A nanobody against a Bacillota DNA-packaging protein

The starting design was a nanobody of 117 residues, modelled against a largely helical site on a DNA-packaging protein from Bacillota. All structures and outcomes here came from computation, and none from experiment.

Target sequence: MGELITLEDAKSYLRDTPPEDDKFIKDLLIKAARSFCETKLKRPLLAEKMTDETRWDIPEEVIVAMYMLIAHWYENRGVLGRVEGEIAFSVNALIGPYKFHSFGGS

Starting nanobody: EVQLVESGGGLVQPGGSLRLSCAASGGTSSPYDMGWFRQAPGKEREFVAAILGRIGITAYADSVKGRFTISADNSKNTAYLQMNSLKPEDTAVYYCAKITSAGWDDWGQGTLVTVSS

Structure prediction before any mutation:
């Protein structure tokens, strides 16, 4: 897998996560954070999914936003996949400038 | 709750330097995960820099890359923003905030930076 954030990295950020949460973090949270950011950016975040036309250097702000989302959903499991309120502002402030735009589009 | 207090703002000539400080007290005492925003008159708050100190990641807005450096000193519960090669467009009130699972939180009161001849 070409994920930007490994399970080990996520666990280091979250701190003191029990091993029974490993599958939740690895198989769901990391992927959900990437998918959310890909959708908002309209750009790929897996290198193996990039083409010559879509290749880009992923800014660190995107990685920071992904960590924020992982932590948000880890602490608030009932809202997994939802980005509302203050977290929405926070993520948009980091990744908004990097959204893909075509001429005449958004 | 964590309380953040910014300092180090002031008037500086173009090309000059300033170092902002963000001192943390109360609640969780770690400044590892924090960032800086700024707001110029008539504009929206914009991201400047962030540090995820627990994992060694820093991020910078394109407009400040190469000129600004974010760091933290855990022994003083303080994070810093070193601003070099300042430009008039850097004029703004600079805010620090903690990075939490709820997003940007515990905003400071702001410190004014003015870059003018």
């Amino acid at each position: 897998m070409g994920e930007l954030i490994t399970l080990e990295d996520a666990k280091s950020y979250l701190r003191d996560t029990p091993p029974e949460d490993d599958k939740f973090i690895k198989d769901l949270l990391i992927k959900a954070a990437r998918s959310f950011c890909e959708t908002k950016l309209k750009r790929p975040l897996l290198a193996e999914k990039m083409t010559d036309e879509t290749r880009w250097d992923i800014p660190e702000e995107v990685i920071v936003a992904m960590y924020m989302l992982i932590a948000h959903w880890y602490e608030n499991r009932g809202v997994l996949g939802r980005v509302e309120g203050e977290i929405a502002f926070s993520v948009n402030a980091l990744i908004g400038p990097y959204k893909f735009h075509s001429f005449g589009g958004s | 709750e964590v309380q953040l207090v910014e300092s180090g703002g002031g008037l500086v000539q173009p090309g000059g330097s300033l170092r902002l400080s963000c001192a943390a007290s109360g609640g969780t005492s770690s400044p590892y995960d924090m960032g800086w925003f700024r707001q110029a008159p008539g504009k929206e708050r914009e991201f400047v820099a962030a540090i995820l100190g627990r994992i060694g990641i820093t991020a910078y807005a394109d407009s400040v890359k190469g000129r600004f450096t974010i760091s933290a000193d855990n022994s003083k519960n303080t994070a810093y923003l070193q601003m070099n090669s300042l430009k008039p467009e850097d004029t703004a009130v600079y805010y620090c905030a903690k990075i939490t699972s709820a997003g940007w939180d515990d905003w400071g009161q702001g410190t004014l930076v003015t870059v003018s001849s």

Numbering runs sequentially along each chain, not by an antibody scheme. The nanobody's CDR2 loop lay over the target's Tyr13, Glu60, Val64 and Tyr67, while CDR3 reached Met68, His72 and Ser90. The framework took part too, with Phe37 against the target's Ala93 and Phe47 against its Glu61 and Leu94.

The first design changed leucine 52 to alanine in CDR2, where the leucine rested against the target's Tyr13, Val64 and Tyr67. The binder was predicted to be far looser than the start, and no reliable bound arrangement emerged. Alanine was probably too short to fill this hydrophobic patch.

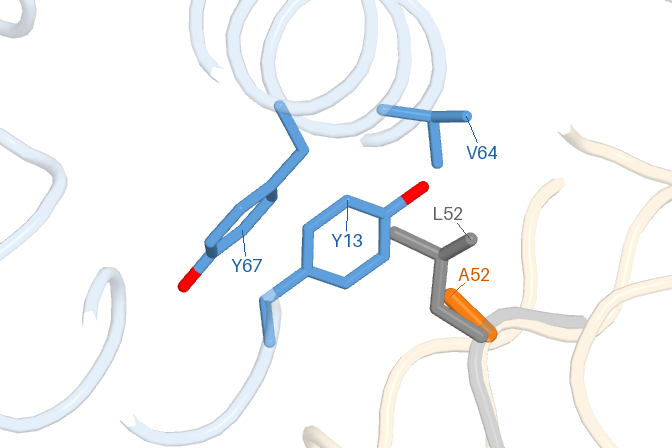
Leucine 52 to alanine beside the target's Tyr13, Val64 and Tyr67, with the old side chain gray, the new one orange and target residues blue. The close-ups each come from a single predicted structure, whose polar contacts are dashed; some don't hold up in repeat predictions, and the text doesn't count them.

Next came alanine 59 to threonine, at a CDR2 position lying against the target's Glu60 and Glu61. Its modelled binding fell far short of the starting design's. The complex could not be placed with confidence, perhaps because a branched side chain needed more room than the helix allowed.

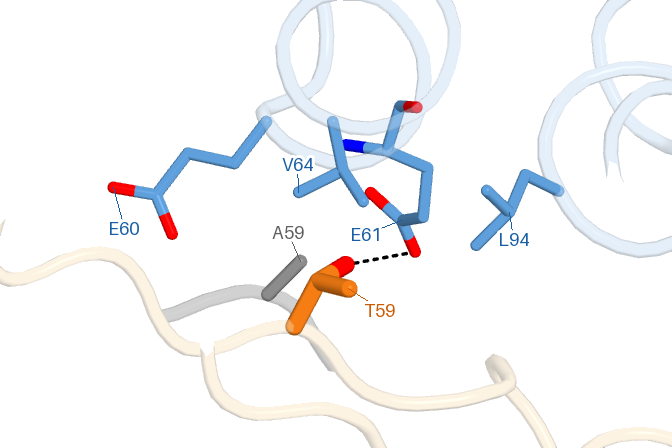
Alanine 59 to threonine near the target's Glu60, Glu61, Val64 and Leu94.

The third design combined aspartate 33 to methionine, arginine 54 to tryptophan and alanine 59 to histidine. Asp33, in CDR1, grazed the target's Tyr13, while Arg54, in CDR2, hydrogen-bonded to that tyrosine's backbone and lay against the like-charged Arg15. Following these changes, the target was expected to be bound far worse, and no dependable pose was found. Crowding at position 59 was plausible, but no single change could be blamed.

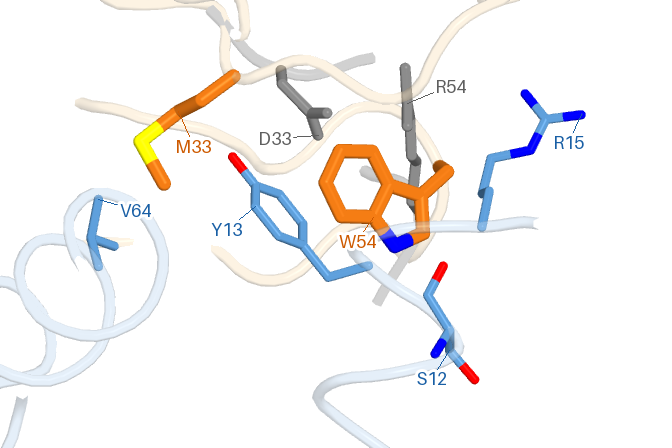
Arginine 54 to tryptophan and aspartate 33 to methionine, overlaid on the earlier pose near the target's Tyr13 and Arg15.

Isoleucine 55 to glycine altered a CDR2 residue that covered the target's Ser12, Tyr13 and Tyr67. It rendered the binder far less potent in the prediction, with no convincing pose. Glycine presumably left the tyrosines uncovered and may have slackened the loop.

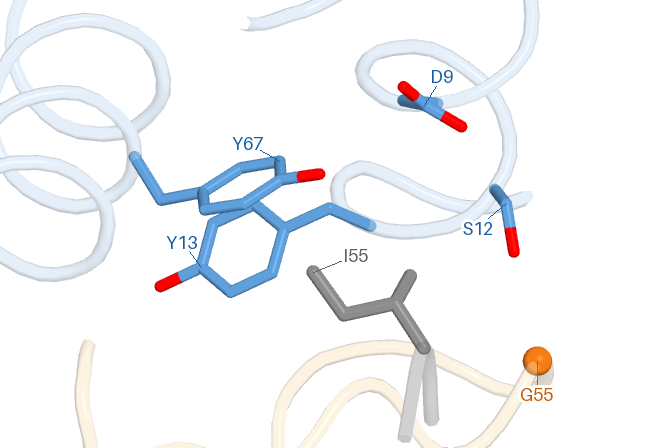
Isoleucine 55 to glycine beside the target's Ser12, Tyr13 and Tyr67.

Isoleucine 57 to arginine replaced another CDR2 side chain that leaned on the target's Tyr67. The computed result was a gain in affinity, and this became the best design so far. The arginine formed a salt bridge with the target's Glu60 and lay along Ile63. Pairing the charges apparently outweighed the lost tyrosine contact.

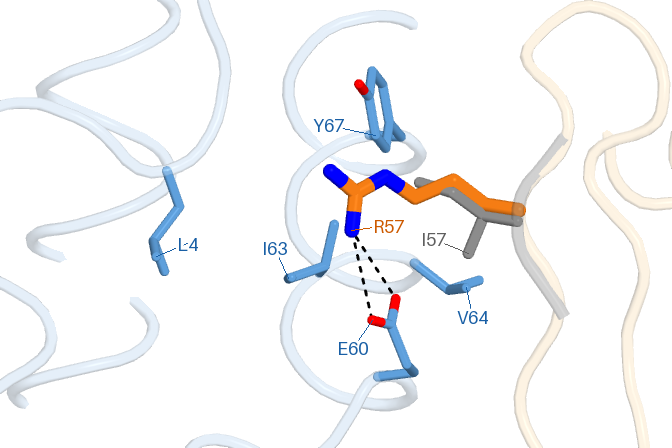
Isoleucine 57 to arginine near the target's Glu60, Ile63 and Tyr67.

With Arg57 carried forward, leucine 52 to histidine revisited the residue facing the target's Tyr13, Val64 and Tyr67. Binding was predicted to be much looser than for the best design so far, and the pose was uncertain. A flat, polar ring probably filled this patch poorly, as alanine had.

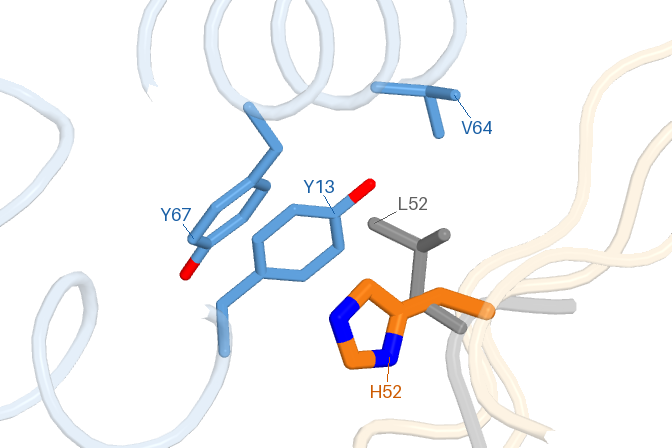
Leucine 52 to histidine beside the target's Tyr13, Val64 and Tyr67.

The seventh design joined aspartate 33 to tyrosine, leucine 52 to phenylalanine and serine 101 to glycine. The first two sat by the target's Tyr13, while Ser101, in CDR3, touched its Ala71 and Glu75 and made a backbone hydrogen bond to His72. The modelled binding greatly underperformed the best design so far, without a trustworthy pose. Position 52 may have needed leucine's shape as well as its hydrophobicity, though the other changes could have been responsible.

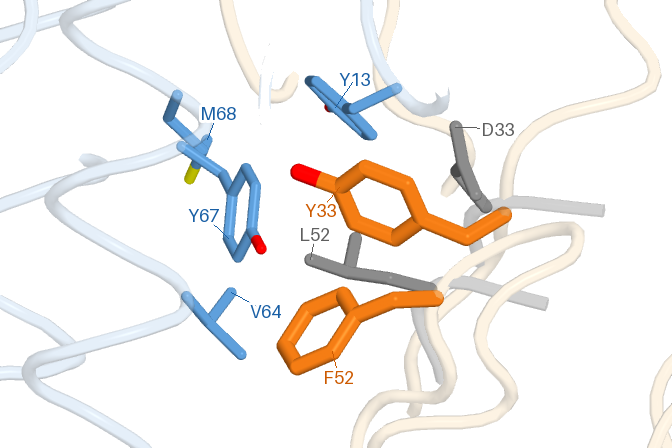
Leucine 52 to phenylalanine and aspartate 33 to tyrosine, overlaid on the earlier pose near the target's Tyr13, Val64 and Tyr67.

Tryptophan 104 to phenylalanine changed a CDR3 residue that nestled against the target's Met68, Ser90 and Leu94, hydrogen-bonding to Ser90 through both backbone and side chain. The target was now expected to be bound better, making this the best design so far. Phenylalanine gave up only the side-chain bond, and the nanobody's Phe37 and Trp107 gained contact with the target's Phe89. The smaller ring may have let the framework settle closer.

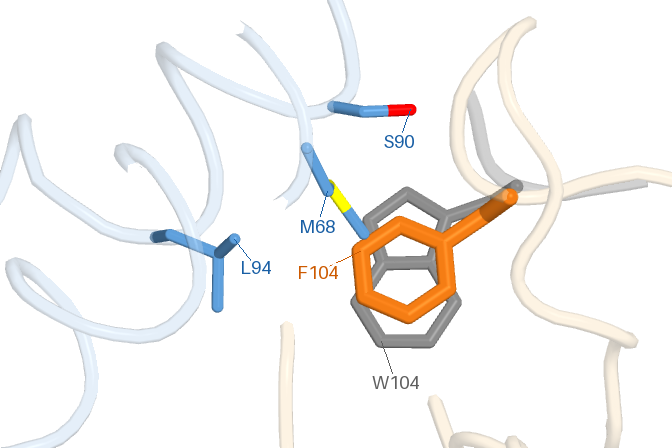
Tryptophan 104 to phenylalanine beside the target's Met68, Ser90 and Leu94.

On a binder now carrying Arg57 and Phe104, glycine 53 to serine altered a CDR2 position with no consistent target contact. Predicted potency neither rose nor fell, and the change was not kept. The serine also stayed clear of the target, which likely explained the result.

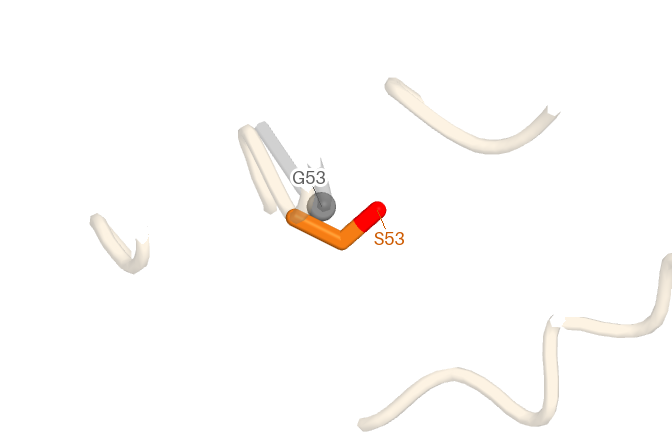
Glycine 53 to serine, with no target residue close enough to draw.

Alanine 102 to methionine lengthened a CDR3 residue that only brushed the target's His72, Glu86 and Ile87. Computed affinity was about unchanged, so alanine stayed. The methionine did lie against His72, but that contact seemingly added little.

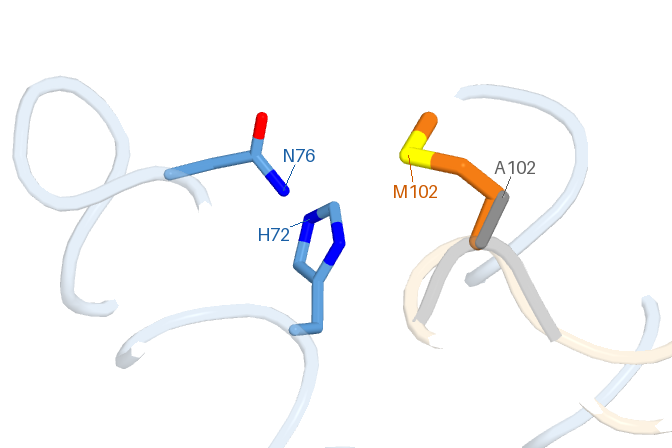
Alanine 102 to methionine near the target's His72 and Asn76.

Serine 101 to threonine added a methyl group to the residue touching the target's Ala71, His72 and Glu75. The binder was predicted to be on par with the best design so far, which stood. Threonine made the same contacts, and the hydrogen bond to His72 came from the backbone, so the methyl probably mattered little.

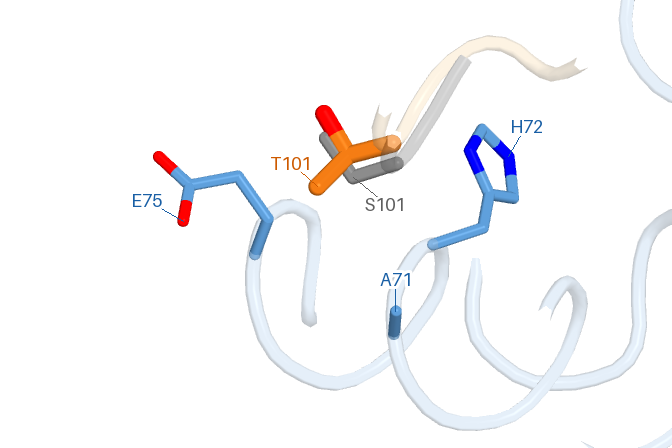
Serine 101 to threonine beside the target's Ala71, His72 and Glu75.

The twelfth design made threonine 58 to tyrosine in CDR2, with isoleucine 99 to leucine and glycine 103 to alanine in CDR3. Thr58 skimmed the target's Glu60, Ile99 pressed on its Met68, and Gly103 lightly met Met68, Ile87 and Ser90. Modelled binding lagged far behind the best design so far. Positions 58 and 99 kept their partners, while Ala103 met the target's Glu86. Despite new CDR3 contacts, the framework's Phe37 lost the target's Phe89 and its Asp62 lost Tyr98, suggesting that the changes together reseated the binder.

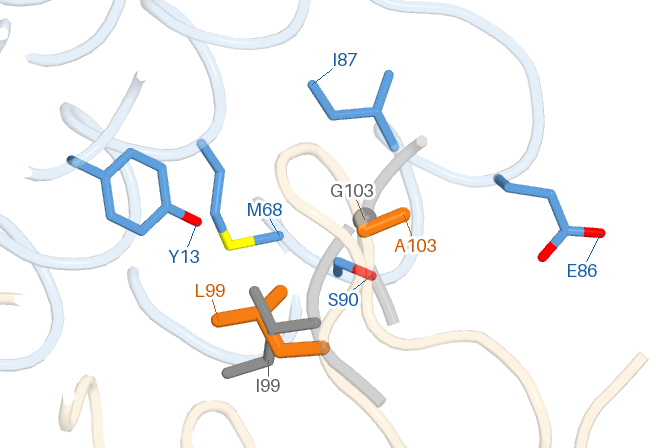
Glycine 103 to alanine and isoleucine 99 to leucine near the target's Met68, Glu86 and Ser90.

Glycine 103 to aspartate then changed that glycine alone, beside the target's Met68, Ile87 and Ser90. The target was expected to be bound much worse. The pose shifted, leaving the aspartate just reaching the target's Glu86. Some contacts formed elsewhere, but Phe37, Phe47 and Ile55 lost the target's Ala93, Glu61 and Ser12, respectively. There may have been no room for a side chain here, and an acid near a glutamate was unlikely to help.

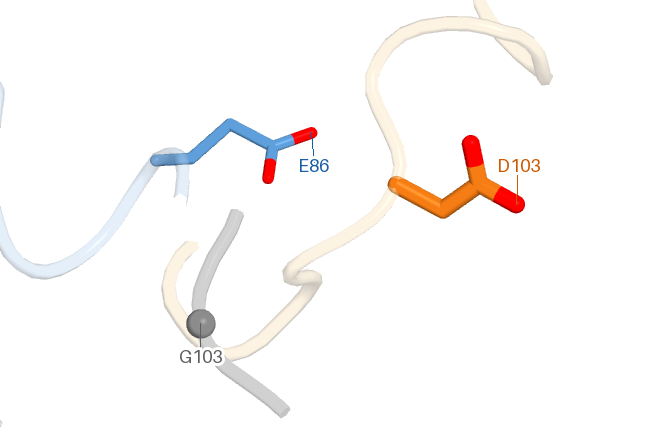
Glycine 103 to aspartate near the target's Glu86, with the old binder overlaid on the new pose.

Alanine 59 to glutamine put a longer side chain against the target's Glu60 and Glu61. This left the binder far less potent in the model. Glutamine touched the target's Glu60, Ile63 and Val64, and the nanobody's Lys65 gained a salt bridge to Glu60. However, Leu52 came away from the target's Tyr13 and Val64, and Phe37 from its Phe89. Extra bulk probably levered these hydrophobic contacts apart, a loss the new polar bonds did not repay.

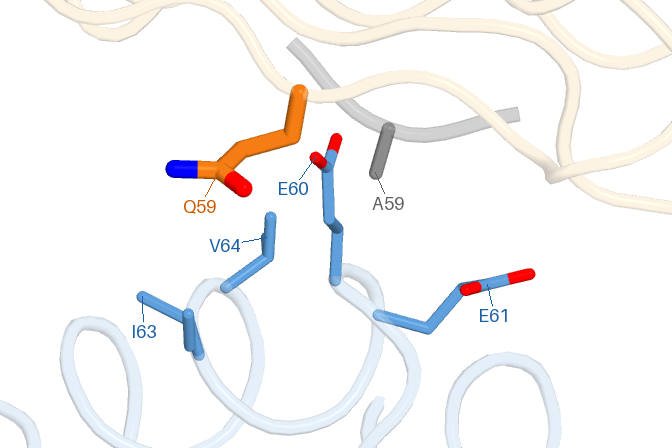
Alanine 59 to glutamine near the target's Glu60, Glu61, Ile63 and Val64.

The fifteenth design combined alanine 59 to asparagine, glycine 103 to valine and phenylalanine 104 to serine. These residues faced the target's Glu60 and Glu61, its Ile87, and its Met68, Ser90 and Leu94, respectively. The computation gave a large loss in affinity and no credible pose. Enlarging either small residue or removing the aromatic ring could each have contributed.

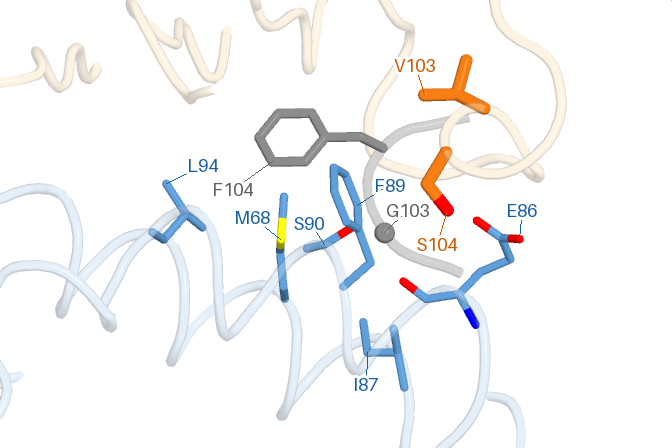
Phenylalanine 104 to serine and glycine 103 to valine, overlaid on the earlier pose near the target's Met68, Ile87, Ser90 and Leu94.

Proline 31 to threonine changed a CDR1 residue that made no lasting contact with the target. Predicted binding was level with the best design so far, so proline remained. Threonine made no such contact either, suggesting a position outside the interface.

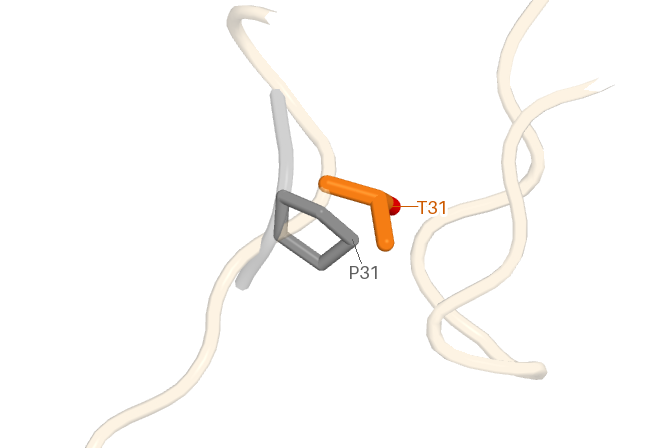
Proline 31 to threonine, with no target residue close enough to draw.

The seventeenth design brought together proline 31 to valine, isoleucine 55 to valine and alanine 102 to methionine. Pro31 stood clear of the target, Ile55 covered its Ser12, Tyr13 and Tyr67, and Ala102 brushed its His72, Glu86 and Ile87. Modelled binding outperformed the best design so far, and all three changes were kept. Val31 remained clear, Val55 preserved the isoleucine's contacts, and Met102 rested on the target's His72. The methionine had been neutral alone, and the contacts did not reveal the source of the gain.

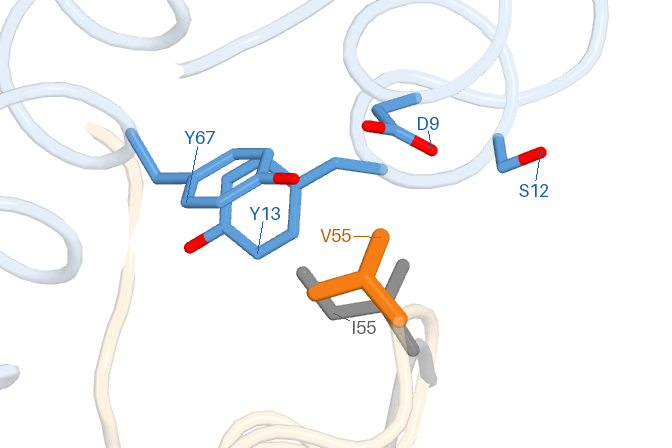
Isoleucine 55 to valine beside the target's Ser12, Tyr13 and Tyr67.

That design then received aspartate 33 to asparagine, serine 101 to alanine and methionine 102 to alanine. Asp33 grazed the target's Tyr13, Ser101 touched its Ala71, His72 and Glu75, and Met102 lay on His72. The target was expected to be bound far worse. Asn33 hydrogen-bonded to the backbone of the target's Tyr13, Ala101 kept the serine's contacts, and Ala102 let go of His72. Meanwhile Phe37 lost the target's Phe89 and Ala93, and Leu52 lost its Val64. The binder may have tilted, though no one change could be singled out.

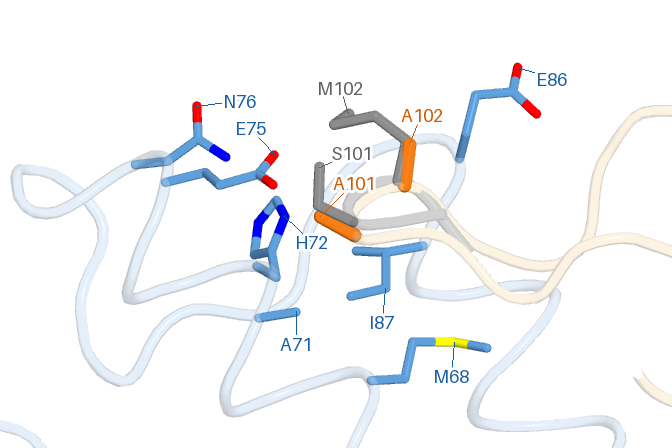
Serine 101 to alanine and methionine 102 to alanine near the target's Ala71, His72 and Glu75.

The best design overall was the seventeenth, carrying Val31, Val55, Arg57, Met102 and Phe104. It was predicted to bind far better than the start, with a confidently modelled interface.

Final nanobody: EVQLVESGGGLVQPGGSLRLSCAASGGTSSVYDMGWFRQAPGKEREFVAAILGRVGRTAYADSVKGRFTISADNSKNTAYLQMNSLKPEDTAVYYCAKITSMGFDDWGQGTLVTVSS

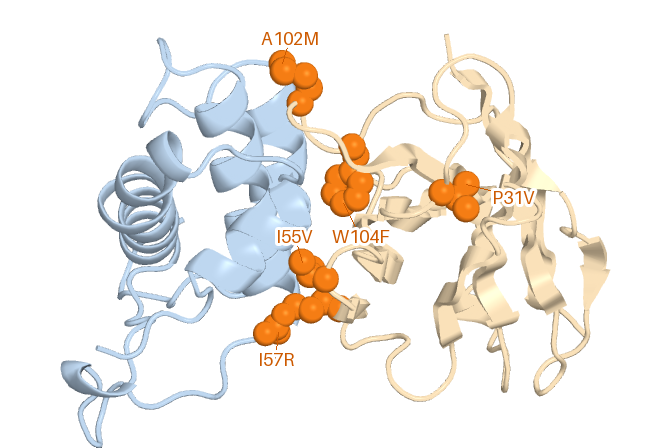
The final complex, with the target pale blue, the binder pale orange and side chains that differ from the start as orange spheres.

For this target, the predictions favored aliphatic cover over its Tyr13, Val64 and Tyr67, with leucine at binder position 52 and valine or isoleucine at 55. They favored arginine at 57 to pair with the target's Glu60, and phenylalanine at 104 against its Met68, Ser90 and Leu94, with the framework's Phe37 and Trp107 reaching the target's Phe89. Serine or threonine served at 101, and positions 31 and 53 tolerated the changes tried. The predictions argued against replacing Leu52, stripping the side chain from 55, or enlarging Ala59 or Gly103. They also disfavored designs that gained polar bonds while pulling Leu52 or Phe37 away from the target.